Interviewer: The target is a YheU family protein from Geomonas: MIRQLDETDDLEMVDVPYDRLNTETLRSVISEFVTRDWDEMGFYHYTLDEKTDQVMAQLKSGKAKLVFDPLTNSCNIIPVT

The starting antibody Fv, numbered sequentially along each chain: VH: QVQLVQSGAEVKKPGSSVKVSCKASGGSLLLFRTSWVRQAPGQGLEWMGWIFPLVELINYAQKFQGRVIITADESSNTAYMELNSLKSEDTAVYYCAKSPFNLGGLPDELSNNALDIWGQGTMVTVSS VL: DIVLTQTPLSLPVSLGDQASISCRSSQSLVNSNGNELLHWYLQKPGQSPKLLIYKASNRLSGVPDRFSGSGSGTDFTLKISRVEAEDLGVYFCSQTVSYKRTTFGAGTKLELK

This is the structural model for those sequences.
Amino acid sequence: MIRQLDETDDLEMVDVPYDRLNTETLRSVISEFVTRDWDEMGFYHYTLDEKTDQVMAQLKSGKAKLVFDPLTNSCNIIPVT
Amino acid sequence: QVQLVQSGAEVKKPGSSVKVSCKASGGSLLLFRTSWVRQAPGQGLEWMGWIFPLVELINYAQKFQGRVIITADESSNTAYMELNSLKSEDTAVYYCAKSPFNLGGLPDELSNNALDIWGQGTMVTVSS
Amino acid sequence: DIVLTQTPLSLPVSLGDQASISCRSSQSLVNSNGNELLHWYLQKPGQSPKLLIYKASNRLSGVPDRFSGSGSGTDFTLKISRVEAEDLGVYFCSQTVSYKRTTFGAGTKLELK
């Protein structure tokens, strides 16, 4: 359901249901996220597909979530704690 | 590259409504904020509101609150702006425009909500 | 709401002139990351607006280097070093410091003398 912003919702991250994206789009988004962090994280033991599958499984299991940051106009995948 | 193509010109009577479409190609409408901006003849640009379908958020300019309805149809990759209770002062070219969206980008390197791609505009004329 | 005031409203030039357009904001346009969230658009006659400069000074790809943006806080300037015929039209500044809302200046018409 589309929600109009109220005066008090500024500056907080917004949860994004990962299942709003079809599988092909979601996988593409995950691949871009994984690729951006690849060299900094040193994941030499994983292929891109393997790491993408791991993140996909984390999203489906609820161990990770997709969030939108209004301050940066960007999304991230973060762990659920 | 994303492109935005709008519906054709419309002539309307006062008191009626208009619904302008904005079809995206080259990218998913789901993944960016779409804004609506109008320009009366010989006048400047006036922001009306935006929708960001992925995050299910919408915002309207106060001037248009209660008269404007912005929607998105993911299956057709099309955004819509409906303006109700039309007056002669609503005669304008209506634009849709998108802001950039960058998954996981660093905040200091991201384009902010500038309108980087614009539709061609839709002339709406309100006259008796 | 943040108000943007452009001056002049009309700027007659000869081709080859320098041109300078001012945009002043009623509030600071600096976000929490130190970015100046002021943008410049050109609308040529009969066309949609097009983004030229984002975040005060960054030229969009394909924009000629004769365009430059500068300024900080509340005072911003767009300069054109040598006006060409294709530069004629109306220039708008716009701000996005609040992610909720956008405002535009009234526009500056760059036109031949």

Designer: All structures and binding effects here are computed, not measured.

Interviewer: The first trial is heavy-chain I58V, in CDR-H2. Ile58 touches target Ile2 and Gln4 and pairs backbones with Arg3 and Leu5. My colleague expects poorer binding. Do you?

Designer: No, predicted binding is comparable, so the start remains the running best. Valine keeps those contacts, suggesting that the extra carbon matters little.

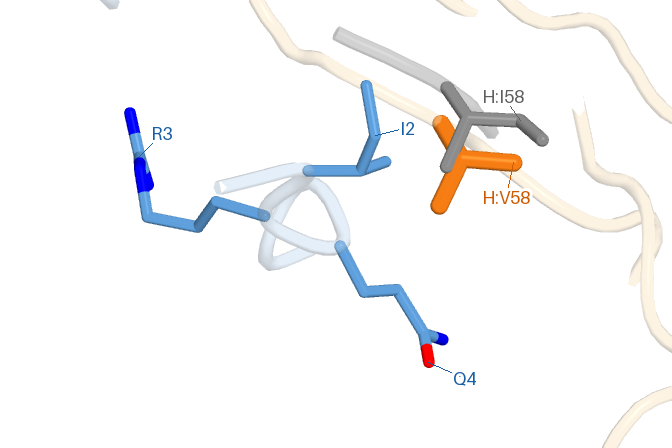
Heavy-chain I58V beside target Ile2, Arg3 and Gln4, with the old side chain gray, the new orange and target residues blue. In every panel, a dashed line is a polar contact in that particular model; the description keeps to bonds found in a majority of the models.

Interviewer: Next come heavy-chain R33N and light-chain Y99H. Arg33 grazes target Asn73; Tyr99 rests on target Leu5 and Pro70. Do they weaken or strengthen association?

Designer: They weaken it in the prediction and are dropped. No reliable pose emerges, and neither replacement can be blamed individually.

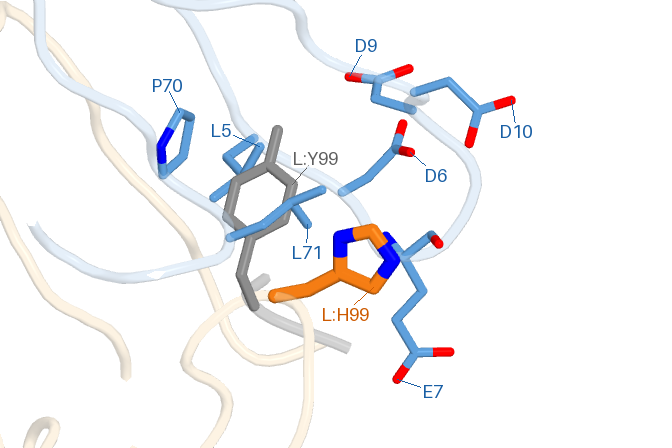
Light-chain Y99H near target Leu5, Pro70 and Leu71.

Interviewer: Light-chain R101I replaces a CDR-L3 arginine salt-bridged to target Glu7. Gain or loss?

Designer: A predicted wash, so arginine stays. Isoleucine finds no lasting contact, which suggests the bridge contributes little.

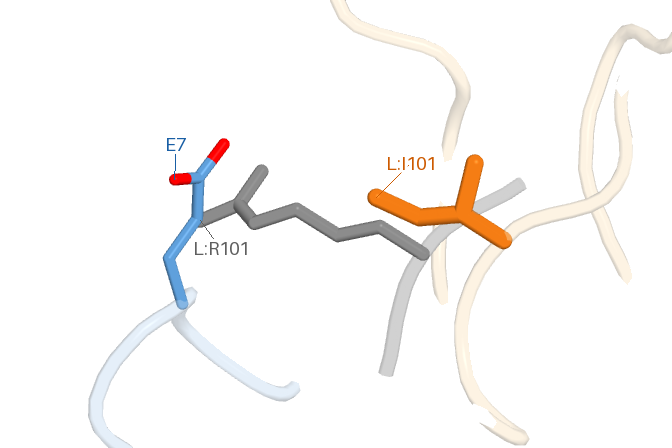
Light-chain R101I near target Glu7.

Interviewer: Light-chain N33Y changes a CDR-L1 residue that brushes target Thr72. Is binding poorer, as my colleague suspects?

Designer: No, it is predicted to be stronger, and this becomes the running best. Tyrosine lies against target Leu71 and Thr72, its ring probably covering loop surface that asparagine cannot reach. Heavy-chain Asn102 also gains a hydrogen bond to target Asn73's backbone.

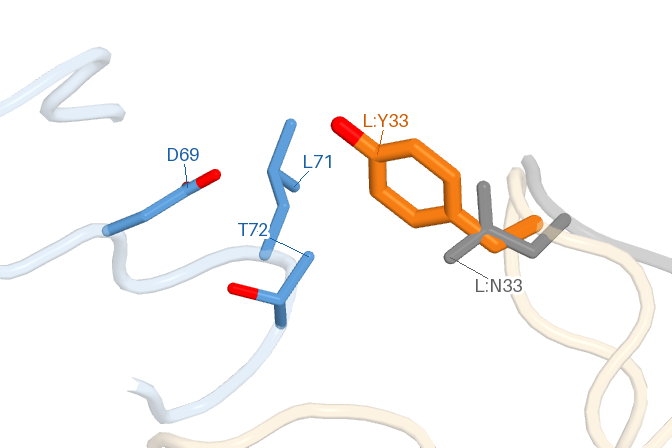
Light-chain N33Y beside target Asp69, Leu71 and Thr72.

Interviewer: Now heavy-chain L31W with L54R. Leu31 contacts target Leu21 and Thr25; Leu54 contacts target Val16 and Leu21. Weaker or stronger?

Designer: Much weaker by prediction, with no dependable pose, so both leucines stay. Added bulk or charge may disrupt this largely hydrophobic patch, but their effects cannot be separated.

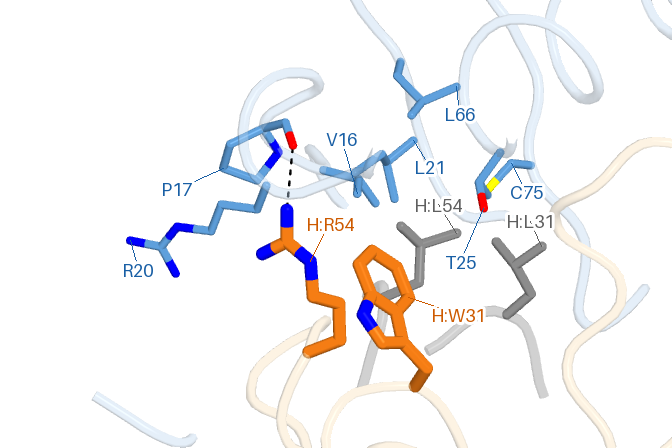
Heavy-chain L31W and L54R near target Val16, Arg20, Leu21 and Thr25.

Interviewer: Take heavy-chain L103I, in CDR-H3. The leucine meets target Val29, Glu32, Phe33 and Cys75, and its backbone hydrogen-bonds to Arg36. Gain or loss?

Designer: A predicted gain, which is carried forward. Isoleucine trades target Val29 for Ile77 and keeps the rest. Its earlier branch may fit better between the target's helix and strand.

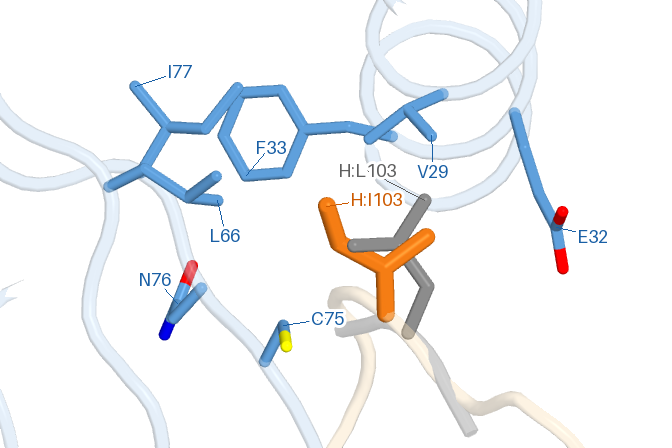
Heavy-chain L103I among target Val29, Glu32, Phe33, Cys75 and Ile77.

Interviewer: Heavy-chain P107Y replaces a proline that skims target Thr72. My colleague expects poorer binding.

Designer: The prediction agrees, so proline stays. Tyrosine finds no steady partner, and heavy-chain Leu31 loses target Leu21 and Val29. Proline's rigidity may help shape CDR-H3.

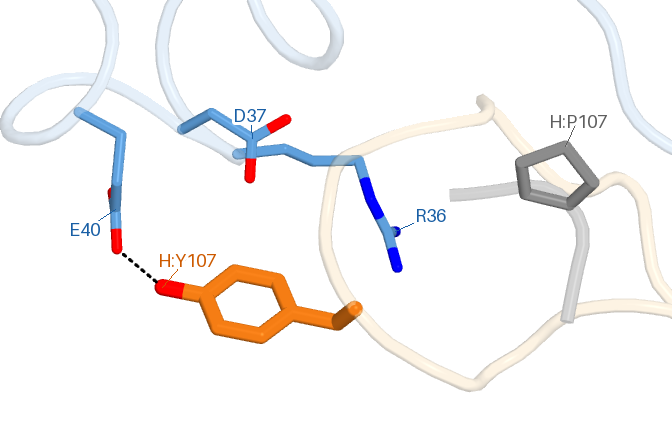
Heavy-chain P107Y near target Arg36, Asp37 and Glu40, with the old binder overlaid on the new pose.

Interviewer: Heavy-chain W50I comes with G104E. Trp50 leans on target Leu5, while Gly104 pairs backbones with target Cys75. Does association weaken or strengthen?

Designer: Computed association weakens sharply, and neither is kept. The pose shifts: Ile50 has no stable contact, and Glu104 hydrogen-bonds to target Ser28 instead. Losing either the large ring or glycine's flexibility could be responsible.

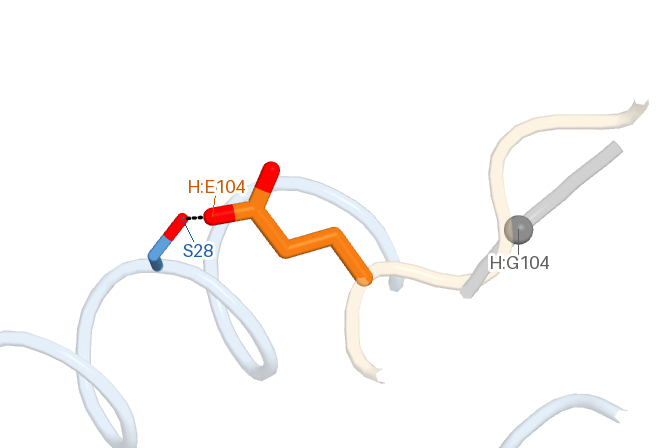
Heavy-chain G104E beside target Ser28, with the old binder overlaid on the new pose.

Interviewer: And light-chain S32T, where serine only just reaches target Leu71? Gain or loss?

Designer: Seemingly neither, by prediction, so serine remains. Threonine's contact is equally marginal; its added methyl apparently buries little.

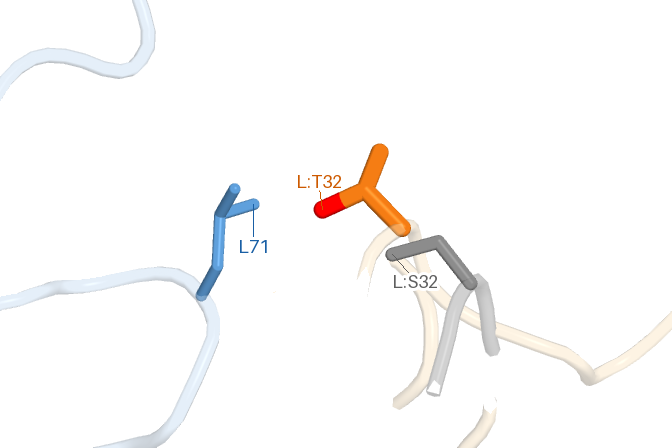
Light-chain S32T near target Leu71.

Interviewer: Heavy-chain S28L alters a CDR-H1 serine grazing target Thr25. Is my colleague right to expect poorer binding?

Designer: No, modelled binding is comparable, and the running best stands. Leucine settles against Thr25, but heavy-chain Leu31 loses target Leu21, perhaps cancelling the benefit.

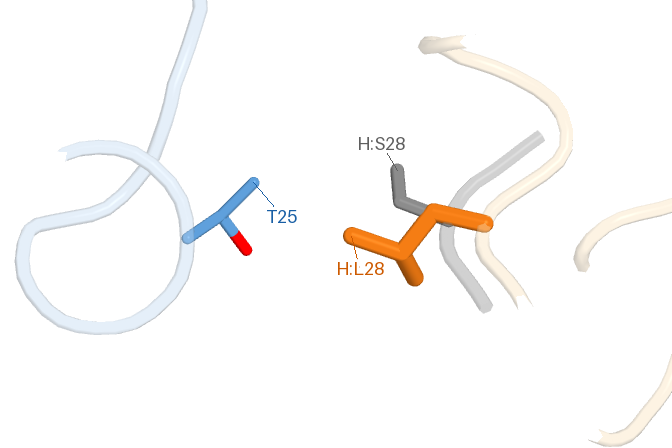
Heavy-chain S28L beside target Thr25.

Interviewer: Consider heavy-chain N102K with light-chain T102A. Asn102 touches target Ser74 and hydrogen-bonds to the backbones of Asn73 and Cys75; Thr102 has no regular partner. Weaker or stronger?

Designer: Neither, as computed, so they are set aside. Alanine makes no steady contact either. Lysine keeps the Cys75 backbone pairing but approaches the like-charged target Arg36. New contacts, including heavy-chain Arg33's hydrogen bond to target Asn73, may compensate.

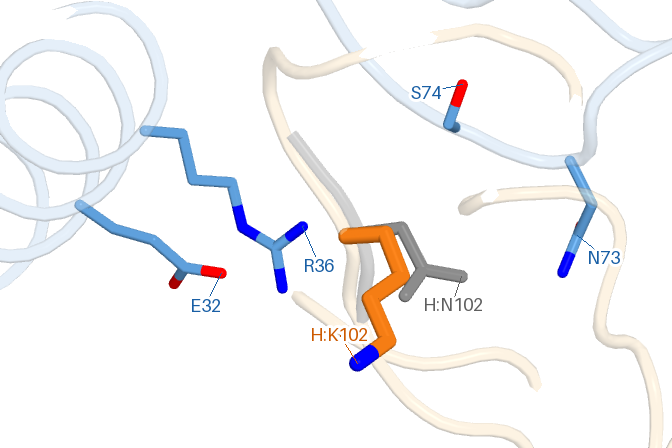
Heavy-chain N102K near target Glu32, Arg36, Asn73 and Ser74.

Interviewer: What about heavy-chain P100E with light-chain Y33L? Pro100 brushes target Asn73, and Tyr33 covers target Leu71 and Thr72. Gain or loss?

Designer: A large predicted loss, without a credible pose, so both are discarded. Removing the helpful tyrosine may contribute, but so may exchanging a rigid proline for a charged residue.

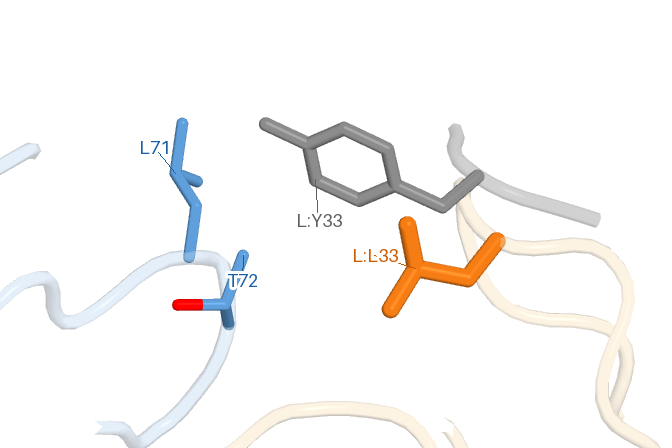
Light-chain Y33L near target Leu71 and Thr72.

Interviewer: Heavy-chain V55P and N59P change residues touching target Phe68 and Leu5, respectively. Poorer binding, as my colleague thinks?

Designer: Yes, far poorer in the prediction, and neither is retained. Pro55 keeps Phe68 and adds target Val14, but Pro59 scarcely reaches Leu5. Heavy-chain Trp50, Ile51 and Ile58 all lose contacts with the target's N-terminal segment, so one or both prolines may distort CDR-H2.

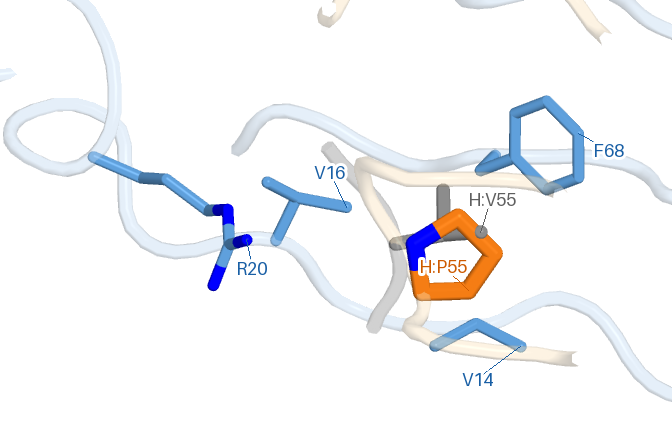
Heavy-chain V55P near target Val14, Val16, Arg20 and Phe68.

Interviewer: Now heavy-chain L54S alone. Leucine sits against target Val16 and Leu21, its backbone hydrogen-bonding to Arg20. Does association weaken or strengthen?

Designer: It is predicted to weaken, so leucine stays. Serine hardly reaches either hydrophobic residue and loses the hydrogen bond. The site seems to need a substantial nonpolar side chain, which also fits the earlier result involving arginine.

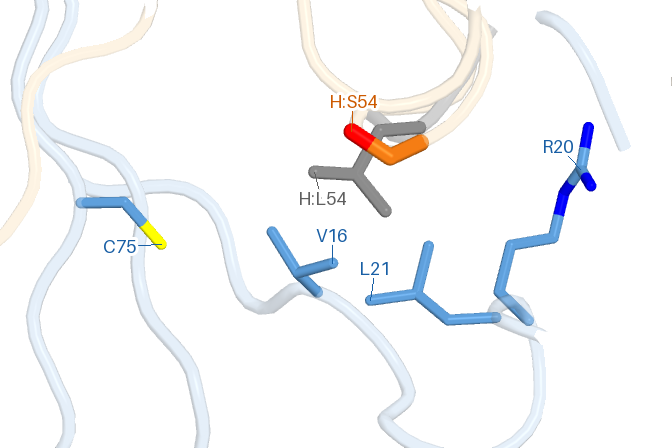
Heavy-chain L54S near target Val16, Arg20, Leu21 and Cys75.

Interviewer: Heavy-chain L30I comes with L57V. Leu30 touches target Leu21; Leu57 touches target Arg3 and Leu5. Gain or loss?

Designer: A predicted gain, making a new running best. Ile30 adds target Arg20, while Val57 keeps Leu5 and trades Arg3 for Leu11. Heavy-chain Val55 also reaches target Val14, and light-chain Tyr99 reaches Leu11. Packing may be snugger, though neither replacement earns separate credit.

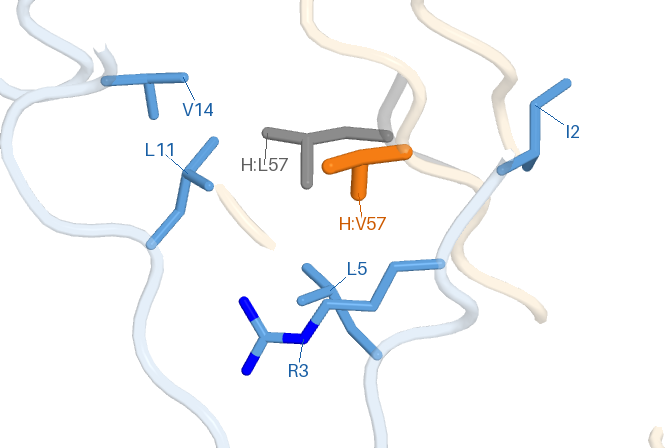
Heavy-chain L57V near target Arg3, Leu5, Leu11 and Val14.

Interviewer: Which design is best overall?

Designer: That one, carrying light-chain N33Y and heavy-chain L103I, L30I and L57V. Its predicted binding is far better than the start's, with moderate confidence in the interface.

Its sequence: VH: QVQLVQSGAEVKKPGSSVKVSCKASGGSLILFRTSWVRQAPGQGLEWMGWIFPLVEVINYAQKFQGRVIITADESSNTAYMELNSLKSEDTAVYYCAKSPFNIGGLPDELSNNALDIWGQGTMVTVSS VL: DIVLTQTPLSLPVSLGDQASISCRSSQSLVNSYGNELLHWYLQKPGQSPKLLIYKASNRLSGVPDRFSGSGSGTDFTLKISRVEAEDLGVYFCSQTVSYKRTTFGAGTKLELK

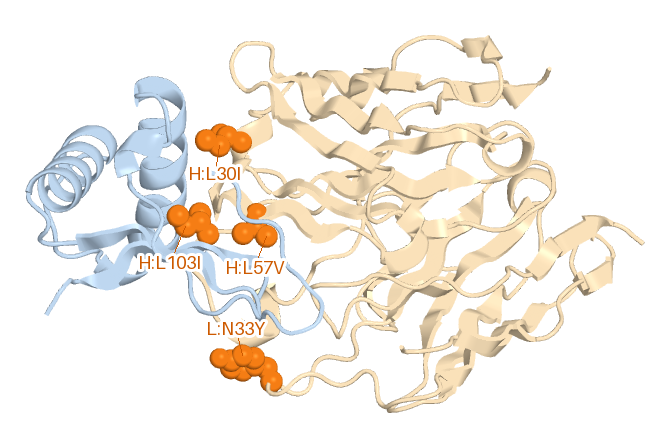
The final complex, with the target pale blue, the binder pale orange and changed side chains as orange spheres.

Interviewer: What does this target want from a binder?

Designer: The predictions favor nonpolar side chains of the right shape: heavy-chain Leu54 against target Val16 and Leu21, heavy-chain Ile103 against target Phe33, Cys75 and Ile77, and light-chain Tyr33's ring over target Leu71 and Thr72. Heavy-chain Ile30 and Val57 are favored as a pair.

Backbone pairing supports that packing, joining heavy-chain Glu56 and Ile58 to the target's N-terminal segment, and heavy-chain Asn102 and Gly104 to target Cys75. The salt bridge to target Glu7 looks dispensable, and enlarging the peripheral serines brings no predicted benefit.

Avoid serine at heavy-chain 54 and tyrosine at heavy-chain 107. On evidence from paired replacements only, be wary of adding prolines to CDR-H2, putting bulk or charge against target Leu21, or replacing heavy-chain Trp50, Pro100 or Gly104.